Researcher: The target is an HTH cro/C1-type domain-containing protein from Bacillota: MPIRIRLKEILADRNMSQRELARLMQVRPNTINRLCQDNVTTAFFDTLEHICRTLDISLHELLVMEDE

The starting design is a 77-residue minibinder: SRLLRKLRRLLRRVQRIRRRGEPVSPAVMQEFTDLSAEFHRAMPGGPIFLQPSPDEKKPISPKTTIEFLKYYIRIAQ

Co-folded model of the target and the binder:
């Protein structure tokens, strides 16, 4: 059951750049860029928490499980 | 399953911590980290392995811990 991060989609829906999110979070742009790649393999708990707080979204909006 | 039972037990513990207004202790964070590793060894996840950052100065909140545990439980059941 594949698990996916919807960050790229969420940013697109808000017309927000990866660089803008990185600035708001005070992290390097690469931190955000890596999470937006199709081949992302790992993510840190605290980074995901910070994204959710910054964008005012829930974790299950950010992490989705593909339907079987 | 044994993993599902462990996840549910930790969820109840962190829910009590949240109700008391307490932070997630280092011991609870370690147990959460260990269960996350166990989960990823036992379950086909998507492309993403969830782990603590190398900088352990920023523990996650009880609310966020509960959300991760519910996410794992949803996958495991």
């Amino acid at each position: 059951m594949p698990i996916r991060i919807r960050l790229k989609e969420i940013l697109a829906d808000r017309n927000m750049s990866q660089r803008e999110l990185a600035r708001l979070m005070q992290v390097r742009p690469n931190t955000i860029n890596r999470l937006c790649q199709d081949n992302v393999t790992t993510a840190f708990f605290d980074t995901l928490e910070h994204i959710c707080r910054t964008l005012d979204i829930s974790l299950h909006e950010l992490l989705v499980m593909e339907d079987e | 399953s044994r993993l599902l039972r462990k996840l549910r037990r930790l969820l109840r513990r962190v829910q009590r911590i949240r109700r008391r207004g307490e932070p997630v202790s280092p011991a609870v964070m370690q147990e959460f980290t260990d269960l996350s590793a166990e989960f990823h060894r036992a379950m086909p996840g998507g492309p993403i392995f969830l782990q603590p950052s190398p900088d352990e100065k920023k523990p996650i909140s009880p609310k966020t811990t509960i959300e991760f545990l519910k996410y794992y439980i949803r996958i495991a059941q």

Where do they meet?

Modeller: All structures and binding outcomes here are computed, not measured. A short binder strand pairs with the backbone of target Thr41, Ala43 and Phe45. Binder Phe32, Leu50, Pro52, Ile60 and Phe68 surround target Phe45, while the binder's third helix reaches target Ile3, Glu49, Leu59, Leu63 and Met65.

Researcher: Which direction does binding move with the binder substitution p.Ile60Asp?

Modeller: Sharply downward, in the prediction. This loop isoleucine rests against target Phe45, Asp46 and Glu49. The variant has no reliable placement, but aspartate probably sacrifices nonpolar contact and repels both acids. The start remains the incumbent, our best so far.

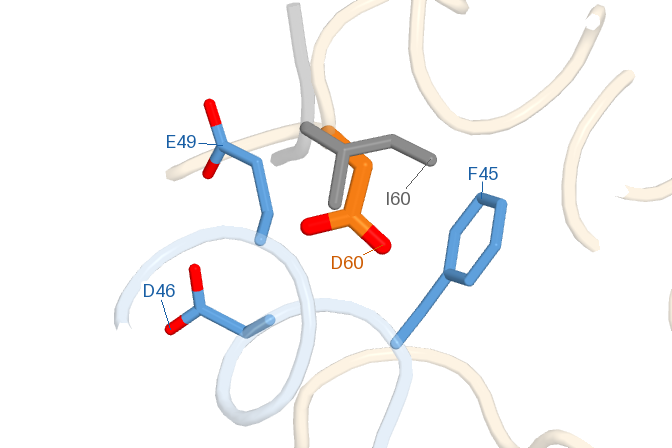
Binder p.Ile60Asp, old side chain gray and new orange, with target Phe45, Asp46 and Glu49 in blue. In every panel, a dashed line is a polar contact in that particular model; the description keeps to bonds found in a majority of the models.

Researcher: Does p.Ser53Leu with p.Lys58Val weaken or strengthen the association?

Modeller: It weakens the predicted association. Both are loop positions: binder Ser53 touches target Phe44, and binder Lys58 grazes target Asp46. The new arrangement is uncertain, leaving the cause open.

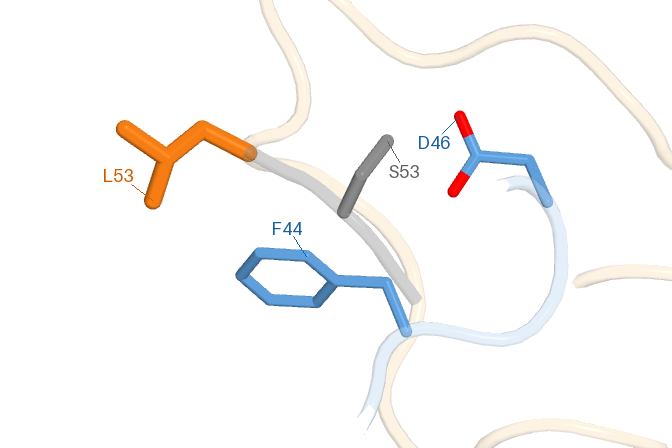
Binder p.Ser53Leu overlaid on the earlier pose, with target Phe44 and Asp46.

Researcher: I'm considering ordering p.Pro47Lys with p.Ile60Leu. Does it bind better or worse?

Modeller: Better; predicted binding improves, making this the incumbent. Loop residue 47 goes from resting on target Ile3 to brushing target Met1, Ile3 and Thr41. Binder Leu60 keeps target Phe45 and Glu49 but leaves Asp46, and binder Glu67 gains a hydrogen bond to target Leu59's backbone. Leucine may fit better, though neither substitution is tested alone.

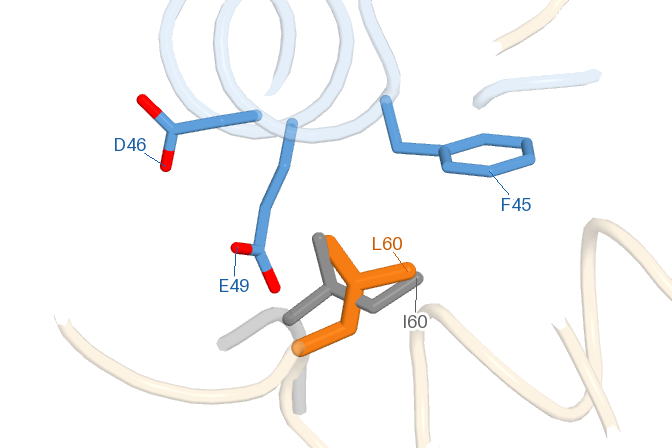
Binder p.Ile60Leu beside target Phe45, Asp46 and Glu49.

Researcher: In the model, does p.Phe32Tyr with p.Thr64His tighten or loosen the complex?

Modeller: It loosens the modelled complex greatly. Binder Phe32, in the second helix, meets target Phe45; binder Thr64, in the third, hydrogen-bonds to target Glu49. The added hydroxyl or bulkier histidine could disrupt these, but no dependable structure emerges.

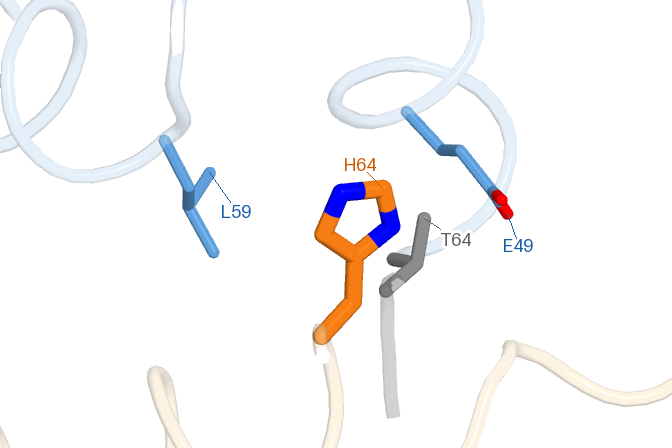
Binder p.Thr64His beside target Glu49 and Leu59.

Researcher: If the incumbent acquires p.Phe32Leu and p.Arg74Met, where would binding move?

Modeller: Downward, the model suggests. Binder Leu32 still reaches target Phe45, but third-helix residue 74 loses target Met65. That loss or the smaller side chain at 32 may outweigh a new hydrogen bond from binder Ser53's backbone to target Asp46.

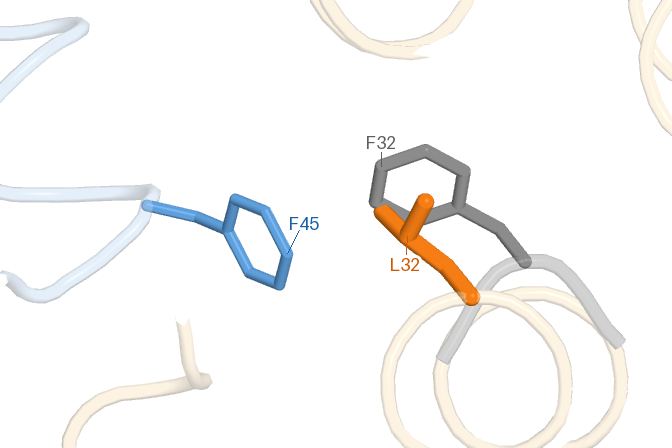
Binder p.Phe32Leu beside target Phe45.

Researcher: Is the p.Tyr71Leu variant a weaker or stronger partner?

Modeller: Much stronger, as predicted, and it becomes the incumbent. The third-helix tyrosine touches target Ile3 and Leu63; leucine keeps Leu63, while binder Lys47 gains target Pro2. A compact aliphatic side chain plausibly suits this nonpolar patch better than a long, hydroxyl-tipped ring.

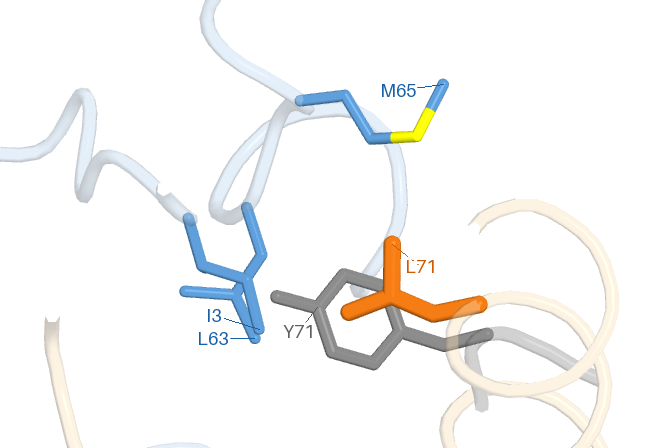
Binder p.Tyr71Leu beside target Ile3, Leu63 and Met65.

Researcher: Which way does binding go with p.Leu60Arg and p.Thr64Phe?

Modeller: Steeply downward, by prediction, with no trustworthy placement. Arginine brings charge where leucine covers target Phe45, and phenylalanine cannot reproduce threonine's hydrogen bond to target Glu49. Either could be responsible.

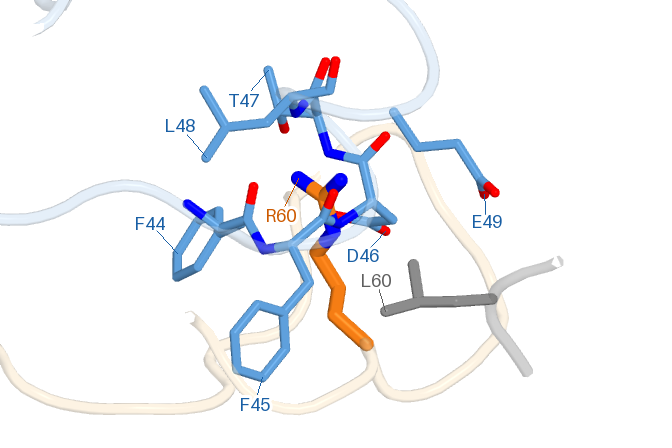
Binder p.Leu60Arg overlaid on the earlier pose, with target Phe44 through Glu49.

Researcher: Do p.Phe68Asn and p.Arg74Ser weaken or strengthen the association?

Modeller: They weaken it severely in the model. Binder Phe68 reaches from the third helix to target Phe45, Leu48, Leu59 and Leu63, and binder Arg74 meets target Met65. The variant's geometry is unresolved, but small, polar asparagine probably fills that hydrophobic site poorly.

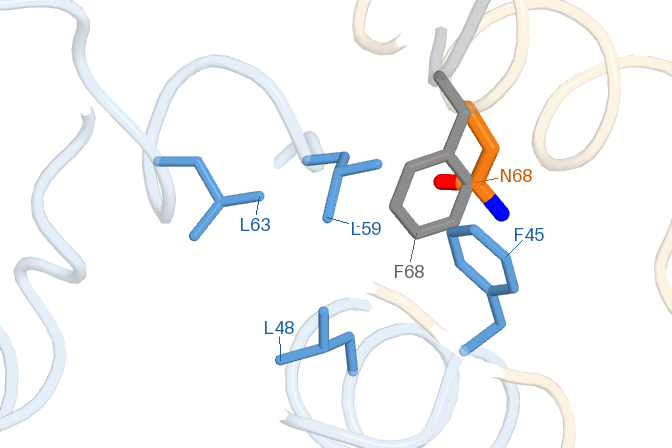
Binder p.Phe68Asn among target Phe45, Leu48, Leu59 and Leu63.

Researcher: Suppose I order p.Pro52Leu with p.Leu60His. Better or worse?

Modeller: Far worse; expected binding drops. Loop residue 52 slips from firm contact with target Phe45 to skimming it. Binder His60 keeps that ring and hydrogen-bonds to target Asp46 but leaves Glu49. Binder Ile48 and Pro54 also lose contacts, suggesting disturbance on both sides of the strand.

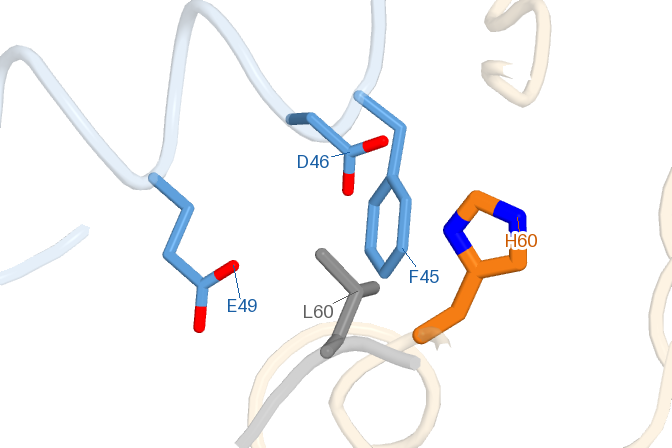
Binder p.Leu60His beside target Phe45, Asp46 and Glu49.

Researcher: Do p.Arg74Tyr and p.Ile75Phe tighten or loosen the complex?

Modeller: They loosen the computed complex substantially. Both original residues lie against target Met65, and binder Ile75 also meets target Ile3. Aromatic rings may crowd this helix end, though there is no credible structure to check.

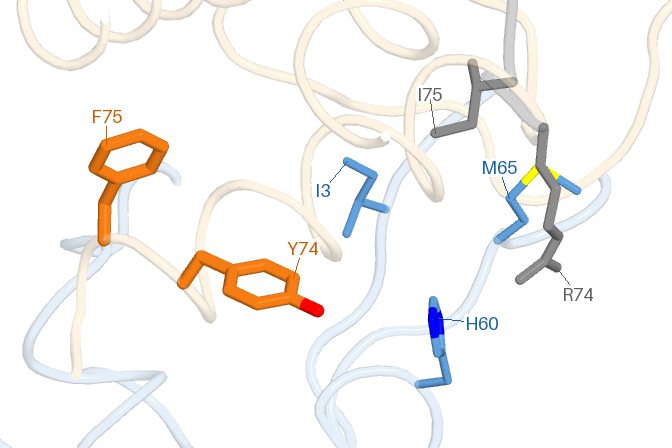
Binder p.Arg74Tyr and p.Ile75Phe overlaid on the earlier pose, with target Ile3, His60 and Met65.

Researcher: If the incumbent takes p.Pro52Ile and p.Pro54Ile, where would binding go?

Modeller: Far downward, the model suggests. Binder residue 52 keeps target Phe45 and adds Leu48, while binder residue 54 moves from target Phe44 to Phe45. Binder Phe49 loses its backbone bond to target Ala43, so the rigid prolines may help align the strand.

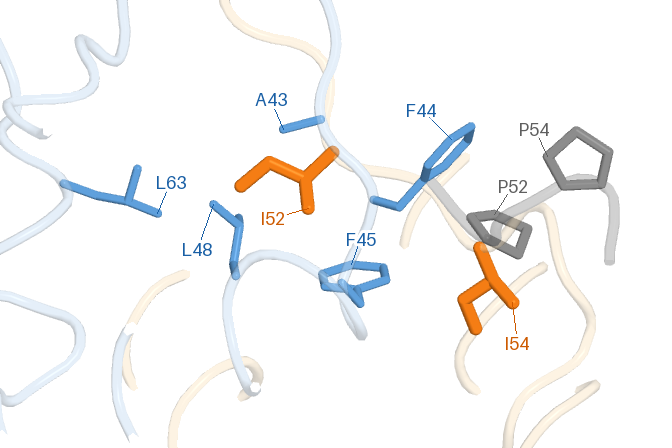
Binder p.Pro52Ile and p.Pro54Ile, the old binder overlaid on the new pose, with target Ala43, Phe44, Phe45, Leu48 and Leu63.

Researcher: Does p.Ile48Met with p.Leu50Ser make a weaker or stronger partner?

Modeller: A much weaker one, as modelled. Binder residue 48, just before the strand, loses its packing against target Arg4, Ile5 and Val40 through Thr42, and strand residue 50 stops covering target Phe45. Both now form backbone hydrogen bonds, while binder Phe49 and Gln51 lose some. The pairing appears to shift at the expense of hydrophobic contact.

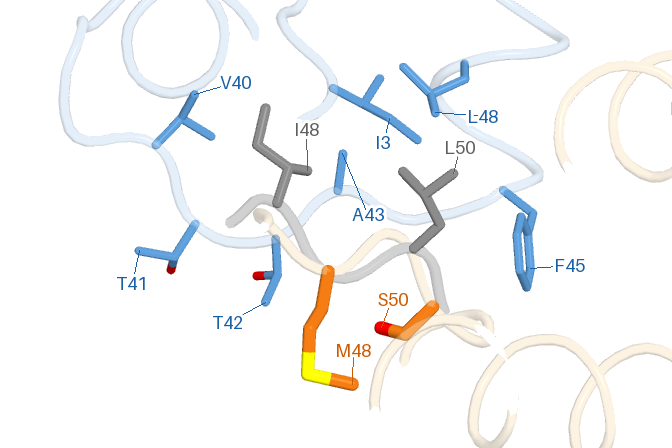
Binder p.Ile48Met and p.Leu50Ser with target Ile3, Val40 through Ala43, Phase-adjacent Phe45 and Leu48.

Researcher: Which direction does binding move with p.Glu56Gln and p.Lys70Glu?

Modeller: Upward, by prediction, and both join the incumbent. Neither original residue holds a steady contact. Now binder loop residue Gln56 touches target Asp46, and third-helix Glu70 hydrogen-bonds to target His60. Binder Met29 also gains target Phe45, and binder Ser53's backbone bonds to target Asp46. Removing negative charge near that aspartate may help, as may the histidine bond; this round cannot separate them.

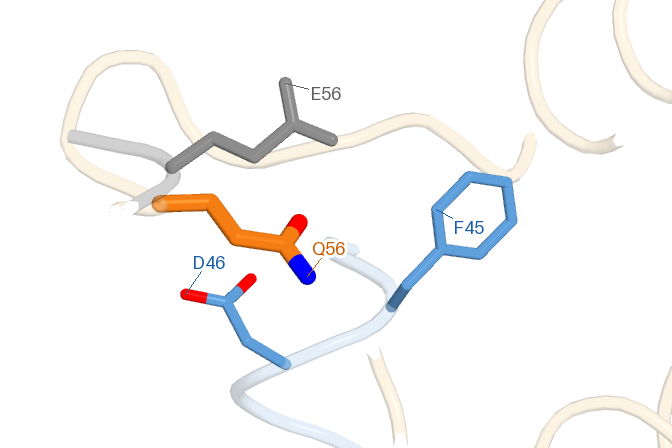
Binder p.Glu56Gln beside target Phe45 and Asp46.

Researcher: Does p.Leu60Lys weaken or strengthen the association?

Modeller: It greatly weakens the predicted association. Lysine keeps target Phe45 and forms a salt bridge with Asp46, but leaves Glu49, while binder Ser36 and Pro52 lose target Phe45. Charge pairing apparently cannot replace leucine's nonpolar fit.

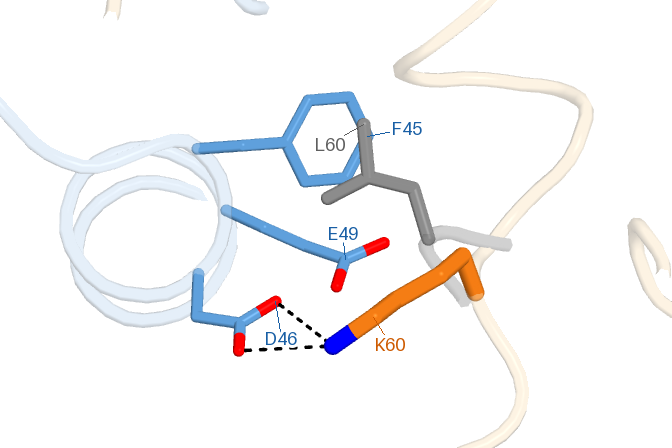
Binder p.Leu60Lys beside target Phe45, Asp46 and Glu49.

Researcher: Would ordering p.Ser53Asn get me better or worse binding?

Modeller: Neither; predicted binding is about the same, so the incumbent stays. Like serine, asparagine touches target Phe44 and hydrogen-bonds to target Asp46, though the backbone bond disappears.

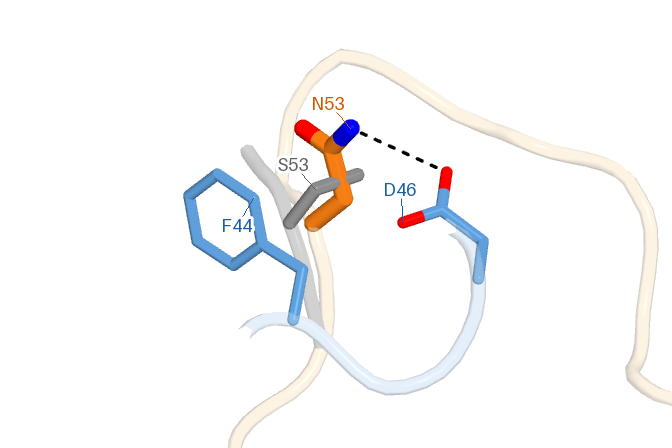
Binder p.Ser53Asn beside target Phe44 and Asp46.

Researcher: Do p.Gln51Asn and p.Leu71Tyr tighten or loosen the complex?

Modeller: They loosen the modelled complex considerably. Binder strand residue 51 keeps its backbone pairing and contact with target Phe44. Binder Tyr71 retains target Ile3 and Leu63, even adding a hydrogen bond to the latter's backbone. These contacts don't explain the drop, although the earlier round at 71 makes tyrosine a suspect.

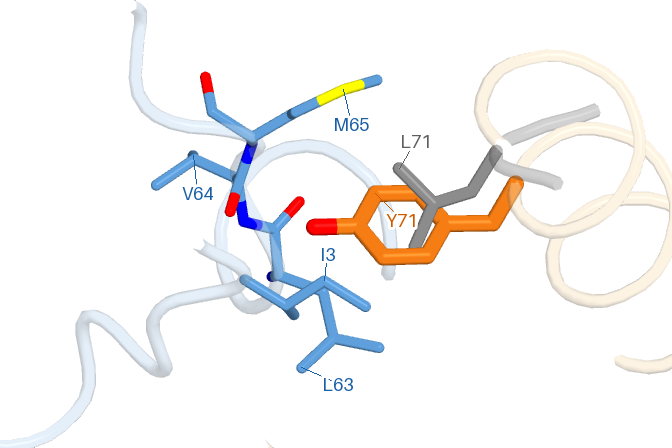
Binder p.Leu71Tyr beside target Ile3, Leu63, Val64 and Met65.

Researcher: If the incumbent acquires p.Met29Phe and p.Phe49Ile, where would binding move?

Modeller: Probably nowhere; the prediction stays flat and neither is kept. Second-helix residue 29 still meets target Phe45. Strand residue 49 still bonds to target Thr41 and Ala43 through its backbone, which may explain its tolerance.

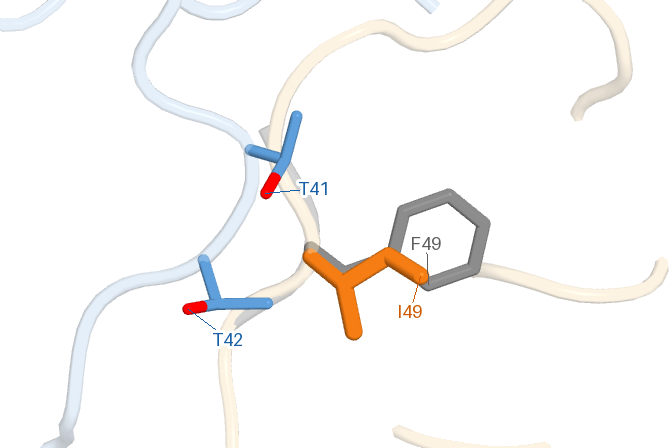
Binder p.Phe49Ile beside target Thr41 and Thr42.

Researcher: Is the variant with p.Phe32Leu and p.Gln51Ile a weaker or stronger partner?

Modeller: Weaker, it appears from the model. Binder Ile51 preserves the pairing and adds target Thr42. Binder Leu32 still touches target Phe45, but binder Met29 and Ser36 no longer do. Both rounds with Leu32 fare worse, hinting that the larger ring matters.

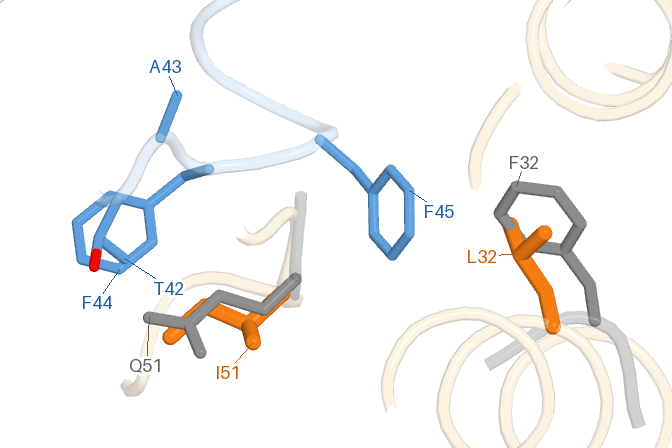
Binder p.Gln51Ile and p.Phe32Leu with target Thr42, Ala43, Phe44 and Phe45.

Researcher: Which way does binding move with p.Ser53Ala and p.Glu70Ile?

Modeller: Nowhere much, as predicted, and the incumbent stays. Binder Ala53 keeps target Phe44 but loses the hydrogen bonds to Asp46. Binder Ile70 rests on target His60 instead of bonding to it, while binder Glu67's backbone gains a bond there. The original bonds seem dispensable or compensated.

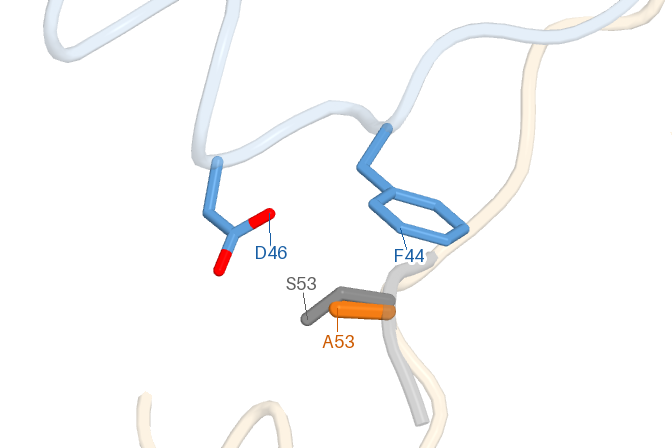
Binder p.Ser53Ala beside target Phe44 and Asp46.

Researcher: Which design comes out best overall?

Modeller: The one carrying p.Pro47Lys, p.Glu56Gln, p.Ile60Leu, p.Lys70Glu and p.Tyr71Leu, predicted to bind far better than the start: SRLLRKLRRLLRRVQRIRRRGEPVSPAVMQEFTDLSAEFHRAMPGGKIFLQPSPDQKKPLSPKTTIEFLELYIRIAQ

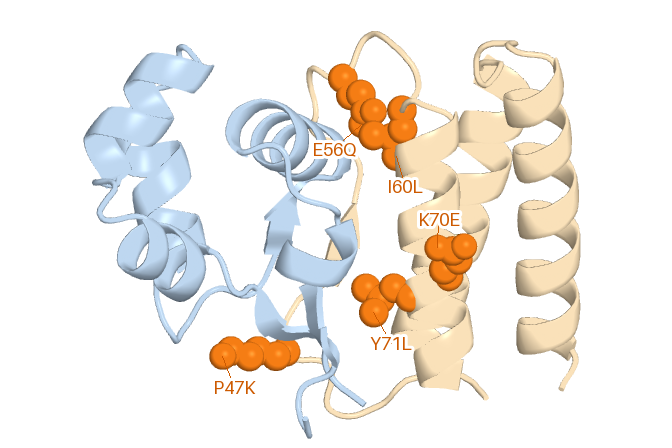
The final complex, target pale blue and binder pale orange, with side chains that differ from the start as orange spheres.

Researcher: What does this target want from a binder?

Modeller: The predictions favor a strand paired with target Thr41, Ala43 and Phe45, and a nonpolar enclosure for that phenylalanine built from binder Phe32, Leu50, Pro52, Leu60 and Phe68. Single substitutions give the clearest advice: keep binder position 60 aliphatic, avoiding either charge even when a salt bridge is available, and prefer leucine to tyrosine at 71, facing target Leu63.

Paired substitutions suggest, less certainly, keeping the binder's hydrophobic Ile48, its prolines at 52 and 54, and small, polar Thr64 against target Glu49. They also argue against polar residues at binder positions 50 and 68, and against aromatics at 74 and 75 together. At the rim, neutral Gln56 with Glu70 is favored on the binder, while its positions 29, 49, 53 and 70 accept some alternatives with little predicted change.